# Minibinder mutations against UDP-N-acetylglucosamine O-acyltransferase

The target was acyl-[acyl-carrier-protein]--UDP-N-acetylglucosamine O-acyltransferase from Enterobacterales.

Target sequence: MIDPTATIHPSSVIEEGAIIGARVHIGPFCFIGANVEIGEGTVLKSHVVVNGHTRIGKDNQIYQFASIGEVNQDLKICR

Starting binder sequence: SSEEKAKEEYLKEIRELAKGAKTEEEAEELLKEIISEFEELIKIGEKIYEESGSKNVLRFIEGNKEMVELAREILESGDFAPIMFHNQ

Structure prediction before any mutation:
């Protein structure tokens, strides 16, 4: 379910089942898995992966190349 | 053409990722780091595909592979002007 106020770049991949909150912005070349929830106002800059059973809260800023909720992957947060 | 338009979009994204560079040396360093990050995203996407069978993740993987290809062309050419002189 994607809130109609969310802005999602067409190059980003959102799996069916993901829950995208109000005023969320998802920049280019992101991947959002089916069991992910993203809280309102959160911004994913670009090139971000969120997968697994993961809930991201409200009003976060997630920078390029971050990988959140991945099995056997280190989290990367770029400035 | 659609190939040219896709390359322009990839170049735009590489330029945004490298826009803090003030010298060709800084641009080259950032580009090497950016390539490494794209390659890690490819590995992550391939793992997601193996675990989930998601066909949609293949599009994510392909996009990152195209990014690596373009970034390597710039790095090997030594001509960093396409990624340094756009602050728009």
């Amino acid at each position: 379910m994607i809130d109609p106020t969310a802005t999602i770049h067409p190059s980003s991949v959102i799996e069916e089942g993901a829950i995208i909150g109000a005023r969320v912005h998802i920049g280019p070349f992101c991947f959002i898995g089916a069991n992910v929830e993203i809280g309102e106002g959160t911004v994913l800059k670009s090139h971000v992966v969120v997968n697994g059973h993961t809930r991201i809260g409200k009003d976060n800023q997630i920078y390029q190349f971050a990988s959140i909720g991945e099995v056997n992957q280190d989290l990367k947060i770029c400035r | 053409s659609s190939e040219e338009k896709a390359k322009e979009e990839y170049l735009k994204e590489i330029r945004e990722l490298a826009k803090g560079a003030k010298t060709e040396e800084e641009a080259e360093e950032l580009l090497k780091e950016i390539i490494s990050e794209f390659e890690e995203l490819i590995k992550i996407g391939e793992k997601i595909y193996e675990e989930s069978g998601s066909k949609n993740v293949l599009r994510f993987i392909e996009g990152n592979k195209e990014m690596v290809e373009l970034a390597r062309e710039i790095l090997e050419s030594g001509d960093f002007a396409p990624i340094m002189f756009h602050n728009q």

Every structure and binding outcome described here was predicted by computation, and none was measured.

## Round 1: I44→W + N56→R + R59→S

With I44→W + N56→R + R59→S, the modelled interface deteriorated sharply. In helix 2 of the binder, I44 had rested against target V49; tryptophan kept that contact and extended to target S67 and E70. In helix 3, N56 had formed a hydrogen bond with target E15, whereas arginine lay against E15 and bonded to the backbone of target I14. Serine at 59 hardly reached target V13, which arginine had covered, and binder M67 lost target H47.

The bulky indole may have fitted poorly, or the short serine may have left a gap, but their effects could not be separated. The starting design remained the parent sequence.

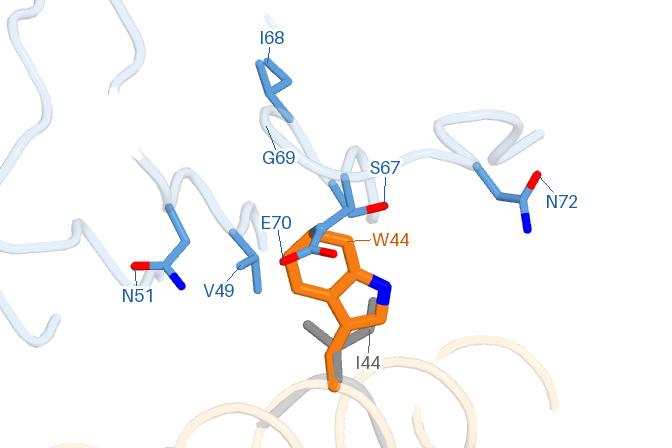
The binder's I44→W mutation near target V49, S67 and E70, with the old side chain in gray, the new one in orange and target residues in blue. Only one of the repeated predictions is pictured each time, with dashes for its possible hydrogen bonds; the discussion ignores those that don't recur across predictions.

## Round 2: S54→R

S54→R was predicted to be neutral. From the loop between binder helices 2 and 3, serine had made a hydrogen bond to target E15. Arginine leaned against that glutamate instead, without forming a salt bridge despite their opposite charges. One modest contact apparently substituted for another, and the mutation was not kept.

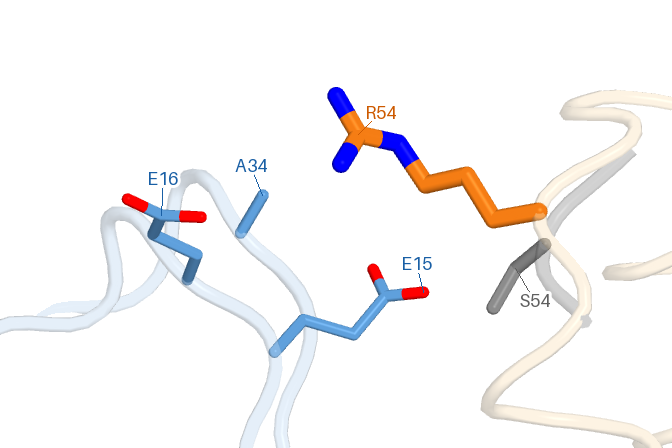
Binder S54→R beside target E15, E16 and A34.

## Round 3: E37→I + L41→M + F60→Y

The combination E37→I + L41→M + F60→Y was predicted to be strongly deleterious. Isoleucine at binder position 37 touched target F65, as glutamate had. One turn along helix 2, L41 had sat against target H47 and F65, but methionine left both for target V49, while binder I44 lost its own contact with V49. In helix 3, F60 had spanned target F29, C30, F31 and V49; tyrosine gave up F29.

Methionine is more flexible than leucine, and tyrosine adds a hydroxyl that is costly to bury without a partner. Either could have disturbed this largely hydrophobic patch, although neither was tested alone. The parent sequence stood.

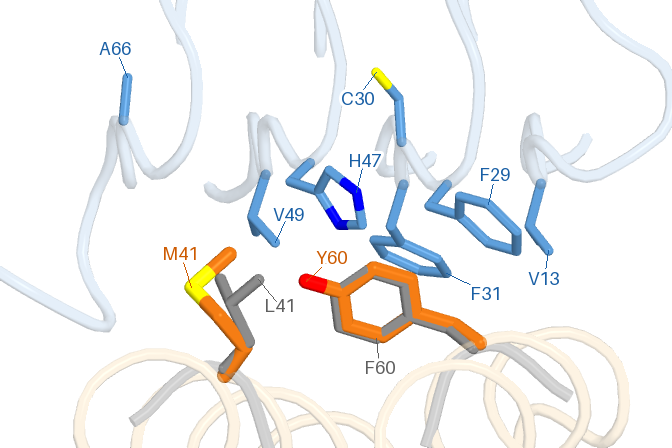
Binder F60→Y and L41→M among target F29, C30, F31, H47 and V49.

## Round 4: I14→L

I14→L left the modelled interface about as good as before. Neither isomer at this helix 1 position made a lasting contact with the target. Binder M67 again slipped away from target H47, which suggested that this contact was dispensable. Isoleucine was retained.

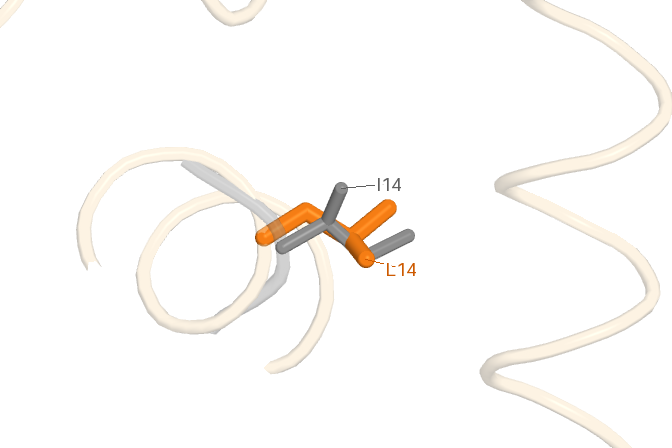
Binder I14→L, with no target residue near enough to be shown.

## Round 5: A21→V + I34→L + N64→Q

The modelled interface improved with A21→V + I34→L + N64→Q. Binder position 21, in a loop, stayed clear of the target. In helix 2, I34 had also made no consistent contact, but leucine, which branches farther from the backbone, reached target F65. In helix 3, N64 had only grazed target H47, whereas glutamine, longer by one methylene, formed a hydrogen bond with the backbone of target F29.

Extra reach at either position was a plausible source of the gain. It came even though binder M67 lost target H47 and binder E51 approached the similarly charged target E70. All three mutations entered the parent sequence.

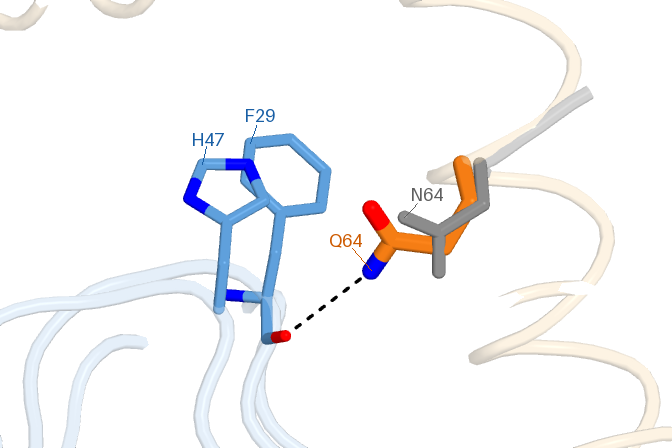
Binder N64→Q next to target F29 and H47.

## Round 6: E9→M + Y10→V + E40→D

E9→M + Y10→V + E40→D was predicted to be beneficial. In binder helix 1, E9 had made no stable contact, while methionine settled against target H9 and F29. Its neighbour Y10 had lain on F29, which the smaller valine scarcely touched. Position 40 in helix 2 remained out of contact with either acidic side chain.

A flexible, nonpolar methionine suits aromatic surfaces and may have taken over the tyrosine's role, though the gain could be assigned only to the set. The triple mutant became the parent sequence.

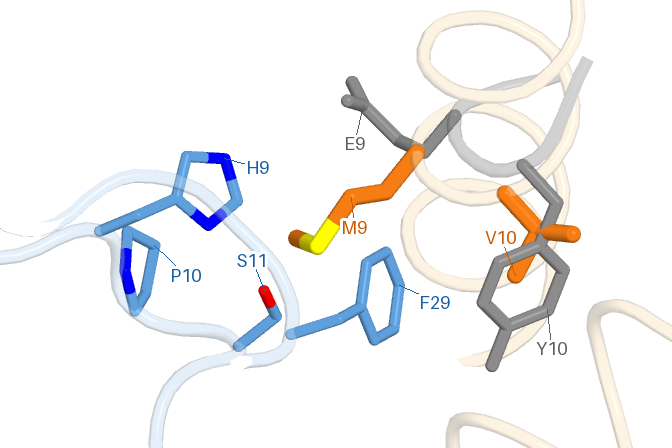
Binder E9→M and Y10→V facing target H9, P10, S11 and F29.

## Round 7: E37→K + I48→T + R59→A

Under E37→K + I48→T + R59→A, the modelled interface deteriorated. In the parent sequence, binder E37 lay against target F65 and formed a salt bridge with target K76; lysine kept the packing but could not pair with another positive charge. At binder position 48 in helix 2, isoleucine had covered target F31 and N51, while threonine retained F31 and formed a hydrogen bond to N51. Alanine at 59, like serine earlier, made only glancing contact with target V13. Binder N56 also lost its bond to target E15.

The new hydrogen bond seemingly did not repay the losses in charge pairing and nonpolar surface. None of these mutations was carried forward.

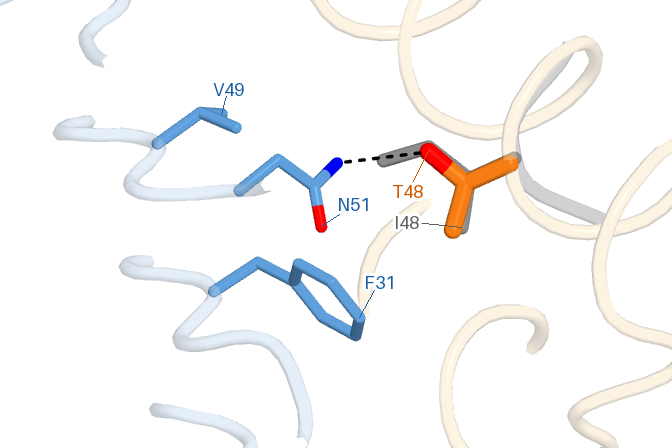
Binder I48→T alongside target F31, V49 and N51.

## Round 8: S54→R

On the updated parent sequence, S54→R was predicted to be harmless, though not helpful. This time the binder's arginine both lay against target E15 and formed a salt bridge with it. However, the serine's hydrogen bond to E15 was gone, as was that of binder N56. The exchange appeared roughly even, and serine stayed.

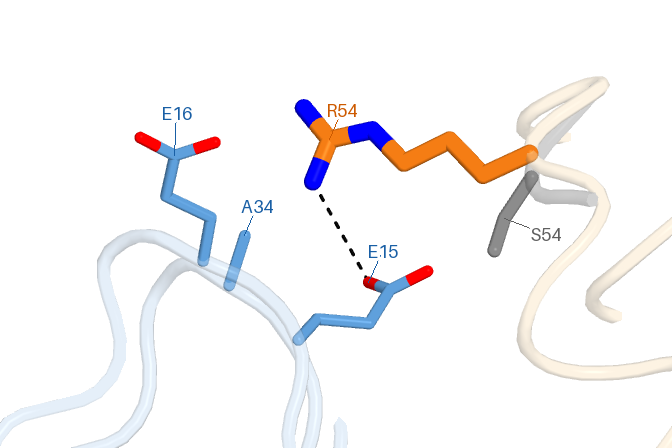
Binder S54→R with target E15, E16 and A34.

## Round 9: V10→I + N56→E + Q64→E

The modelled interface neither improved nor deteriorated appreciably with V10→I + N56→E + Q64→E. Isoleucine at binder position 10 only brushed target F29, just as valine had. Glutamate at 56 replaced a hydrogen bond to target E15 with packing that brought two negative charges together. Binder Q64 had been bonding to both target H47 and the backbone of target F29; glutamate, which lacks the amide's donor group, kept only H47.

These changes looked unfavorable, and the contacts did not explain why they cost so little. The parent sequence was unchanged.

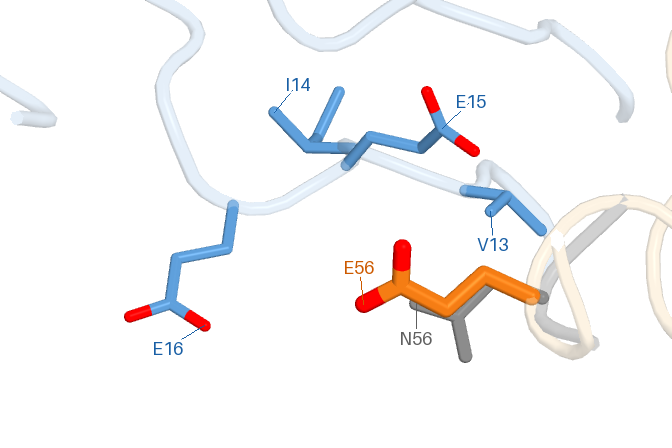
Binder N56→E near target V13, I14, E15 and E16.

## Round 10: F38→I

F38→I was predicted to be harmful. From binder helix 2, the phenylalanine ring had lain against target H47 and F65, but isoleucine reached only H47. Binder L17 and L41 lost F65 as well. Hydrophobic character alone was evidently insufficient: the broad ring probably organized a cluster of side chains around target F65. Phenylalanine was kept.

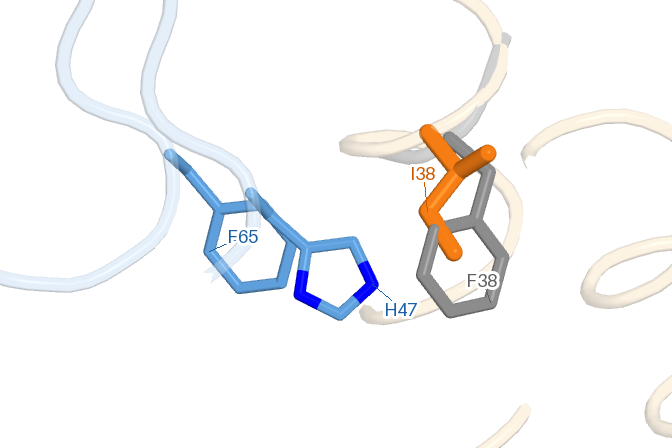
Binder F38→I opposite target H47 and F65.

## Round 11: E13→W

The modelled interface deteriorated with E13→W. In binder helix 1, glutamate had run along target P28, F29 and H47 and formed a hydrogen bond with target S46. Tryptophan preserved the contacts with P28 and F29 but lost H47 and S46, and binder M9 came away from target H9. The site seemed to suit a slender side chain with a polar tip better than a large ring, and the mutation was dropped.

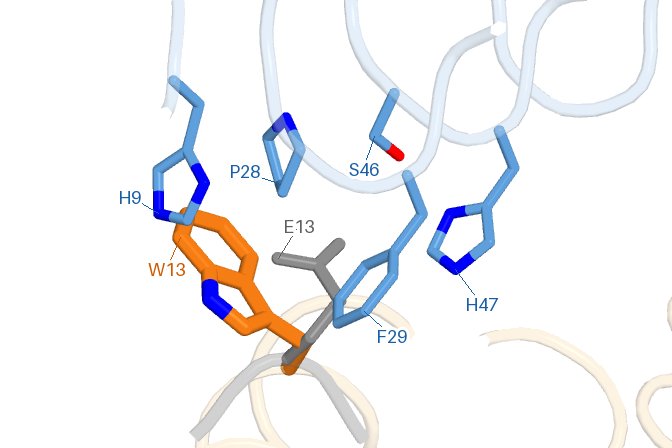
Binder E13→W amid target H9, P28, F29, S46 and H47.

## Round 12: E62→Q

A neutral effect was predicted for E62→Q. This position in binder helix 3 had no persistent target contact as either the acid or the amide, so its charge probably mattered little to the interface. The parent sequence kept glutamate.

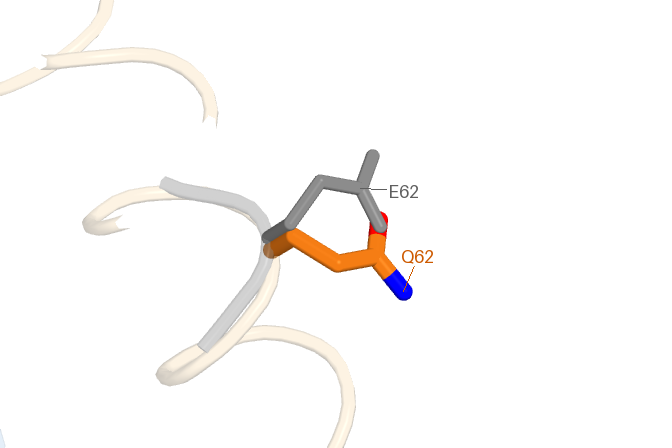
Binder E62→Q, with no target residue within drawing range.

## Round 13: S2→A + S54→R + A71→S

With S2→A + S54→R + A71→S, the modelled interface held roughly steady. Binder positions 2 and 71, in helices 1 and 3, stayed away from the target before and after mutation. R54 repeated its behavior from round 8, gaining packing and a salt bridge with target E15 while the hydrogen bonds from binder positions 54 and 56 disappeared. The set was not adopted.

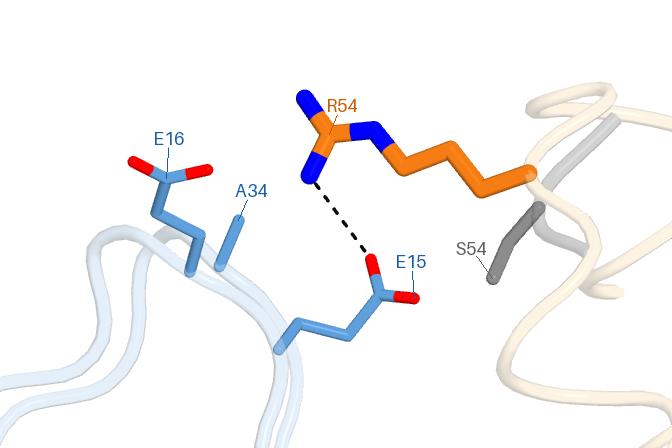
Binder S54→R adjacent to target E15, E16 and A34.

## Round 14: I44→F

I44→F was predicted to be deleterious. The binder's isoleucine had fitted against target V49, whereas phenylalanine left it for the polar target residues S67 and E70. Tryptophan had reached the same pair in round 1, while still touching V49. The shared feature suggested that a large aromatic group here extends into polar surroundings that suit it poorly. Isoleucine remained in the parent sequence.

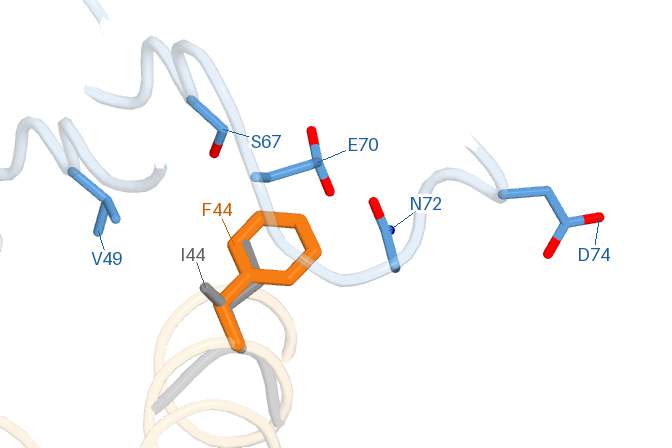
Binder I44→F near target V49, S67, E70, N72 and D74.

## Round 15: K12→E

K12→E was predicted to be helpful. Neither lysine nor glutamate at this binder position made a sustained contact with the target, but other residues in helix 1 gained some. V10 now rested on target F29, E13 formed a hydrogen bond with target H47, and L17 came against H47 too.

The charge reversal may have altered how the helix sat on the target, though the contacts did not reveal a mechanism. E12 joined the parent sequence.

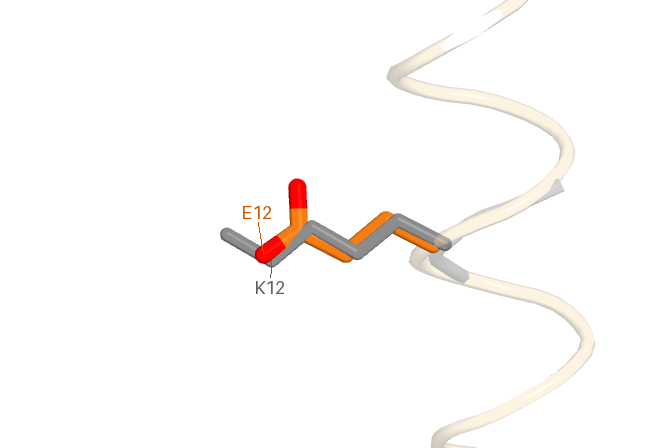
Binder K12→E, with no target residue close enough to appear.

## Round 16: E13→F

After E13→F, the modelled interface deteriorated severely. Phenylalanine still touched target P28 and F29, but it lost the glutamate's packing on target H47 and its hydrogen bonds to target S46 and H47. Along the same binder helix, M9 lost target H9, V10 lost F29 and L17 lost H47.

Together with the tryptophan result, this suggested that the carboxylate helped hold helix 1 in place in a way that neither aromatic side chain could. The mutation was discarded.

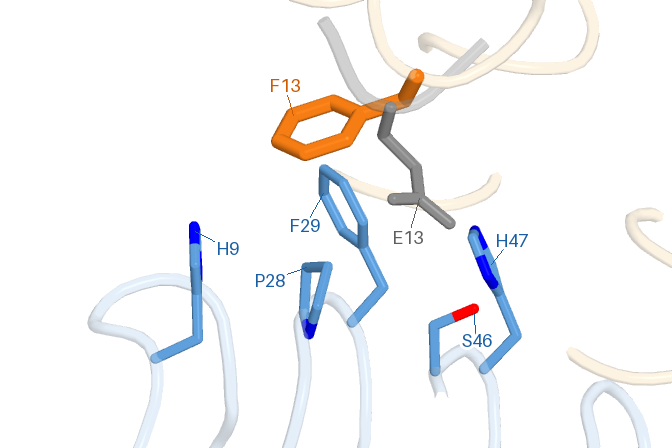
Binder E13→F surrounded by target H9, P28, F29, S46 and H47.

## The resulting design

The best design was the parent sequence from round 15, carrying E9→M + Y10→V + K12→E + A21→V + I34→L + E40→D + N64→Q. Its interface was modelled with confidence and was predicted to be far better than that of the starting design.

Final binder sequence: SSEEKAKEMVLEEIRELAKGVKTEEEAEELLKELISEFEDLIKIGEKIYEESGSKNVLRFIEGQKEMVELAREILESGDFAPIMFHNQ

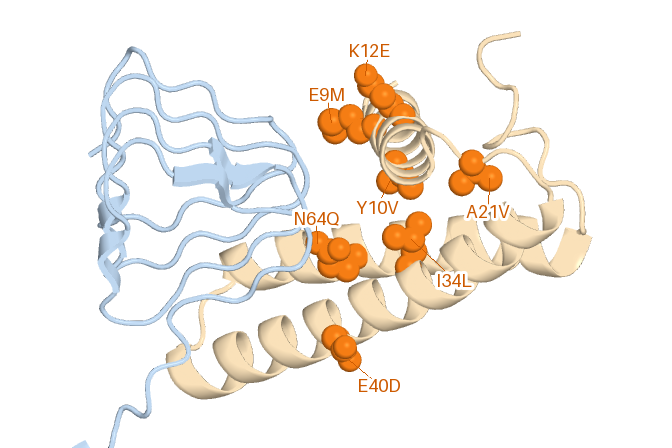
The whole final complex, with the target in pale blue, the binder in pale orange and side chains that differ from the start as orange spheres.

## What the predictions favored for this target

The predictions favored close-fitting, mostly nonpolar side chains over the target's loops. Binder L17, L34, F38 and L41 gathered around target F65, with an aromatic ring preferred to isoleucine at 38. Compact aliphatic side chains at binder 44 and 48 covered target V49 and F31, while binder F60 spread across target V13, F29, C30, F31 and V49. Binder M9 and V10 extended the interface to target H9 and F29.

Among polar residues, the clearest preference was for glutamate at binder position 13, bonding to target S46 and H47. Binder Q64 reached H47 and the F29 backbone, although glutamate was tolerated there within a combination. Binder E12 was favored over lysine without touching the target, while rearranging the contacts to target E15 from the binder loop brought no predicted gain.

The mutations to avoid, on single-mutation evidence, were aromatic rings at binder positions 13 and 44 and isoleucine at 38. Replacing binder E37, L41, I48 or F60, or shortening R59, was also suspect, but those changes were predicted to be harmful only in combinations that left their individual roles unresolved.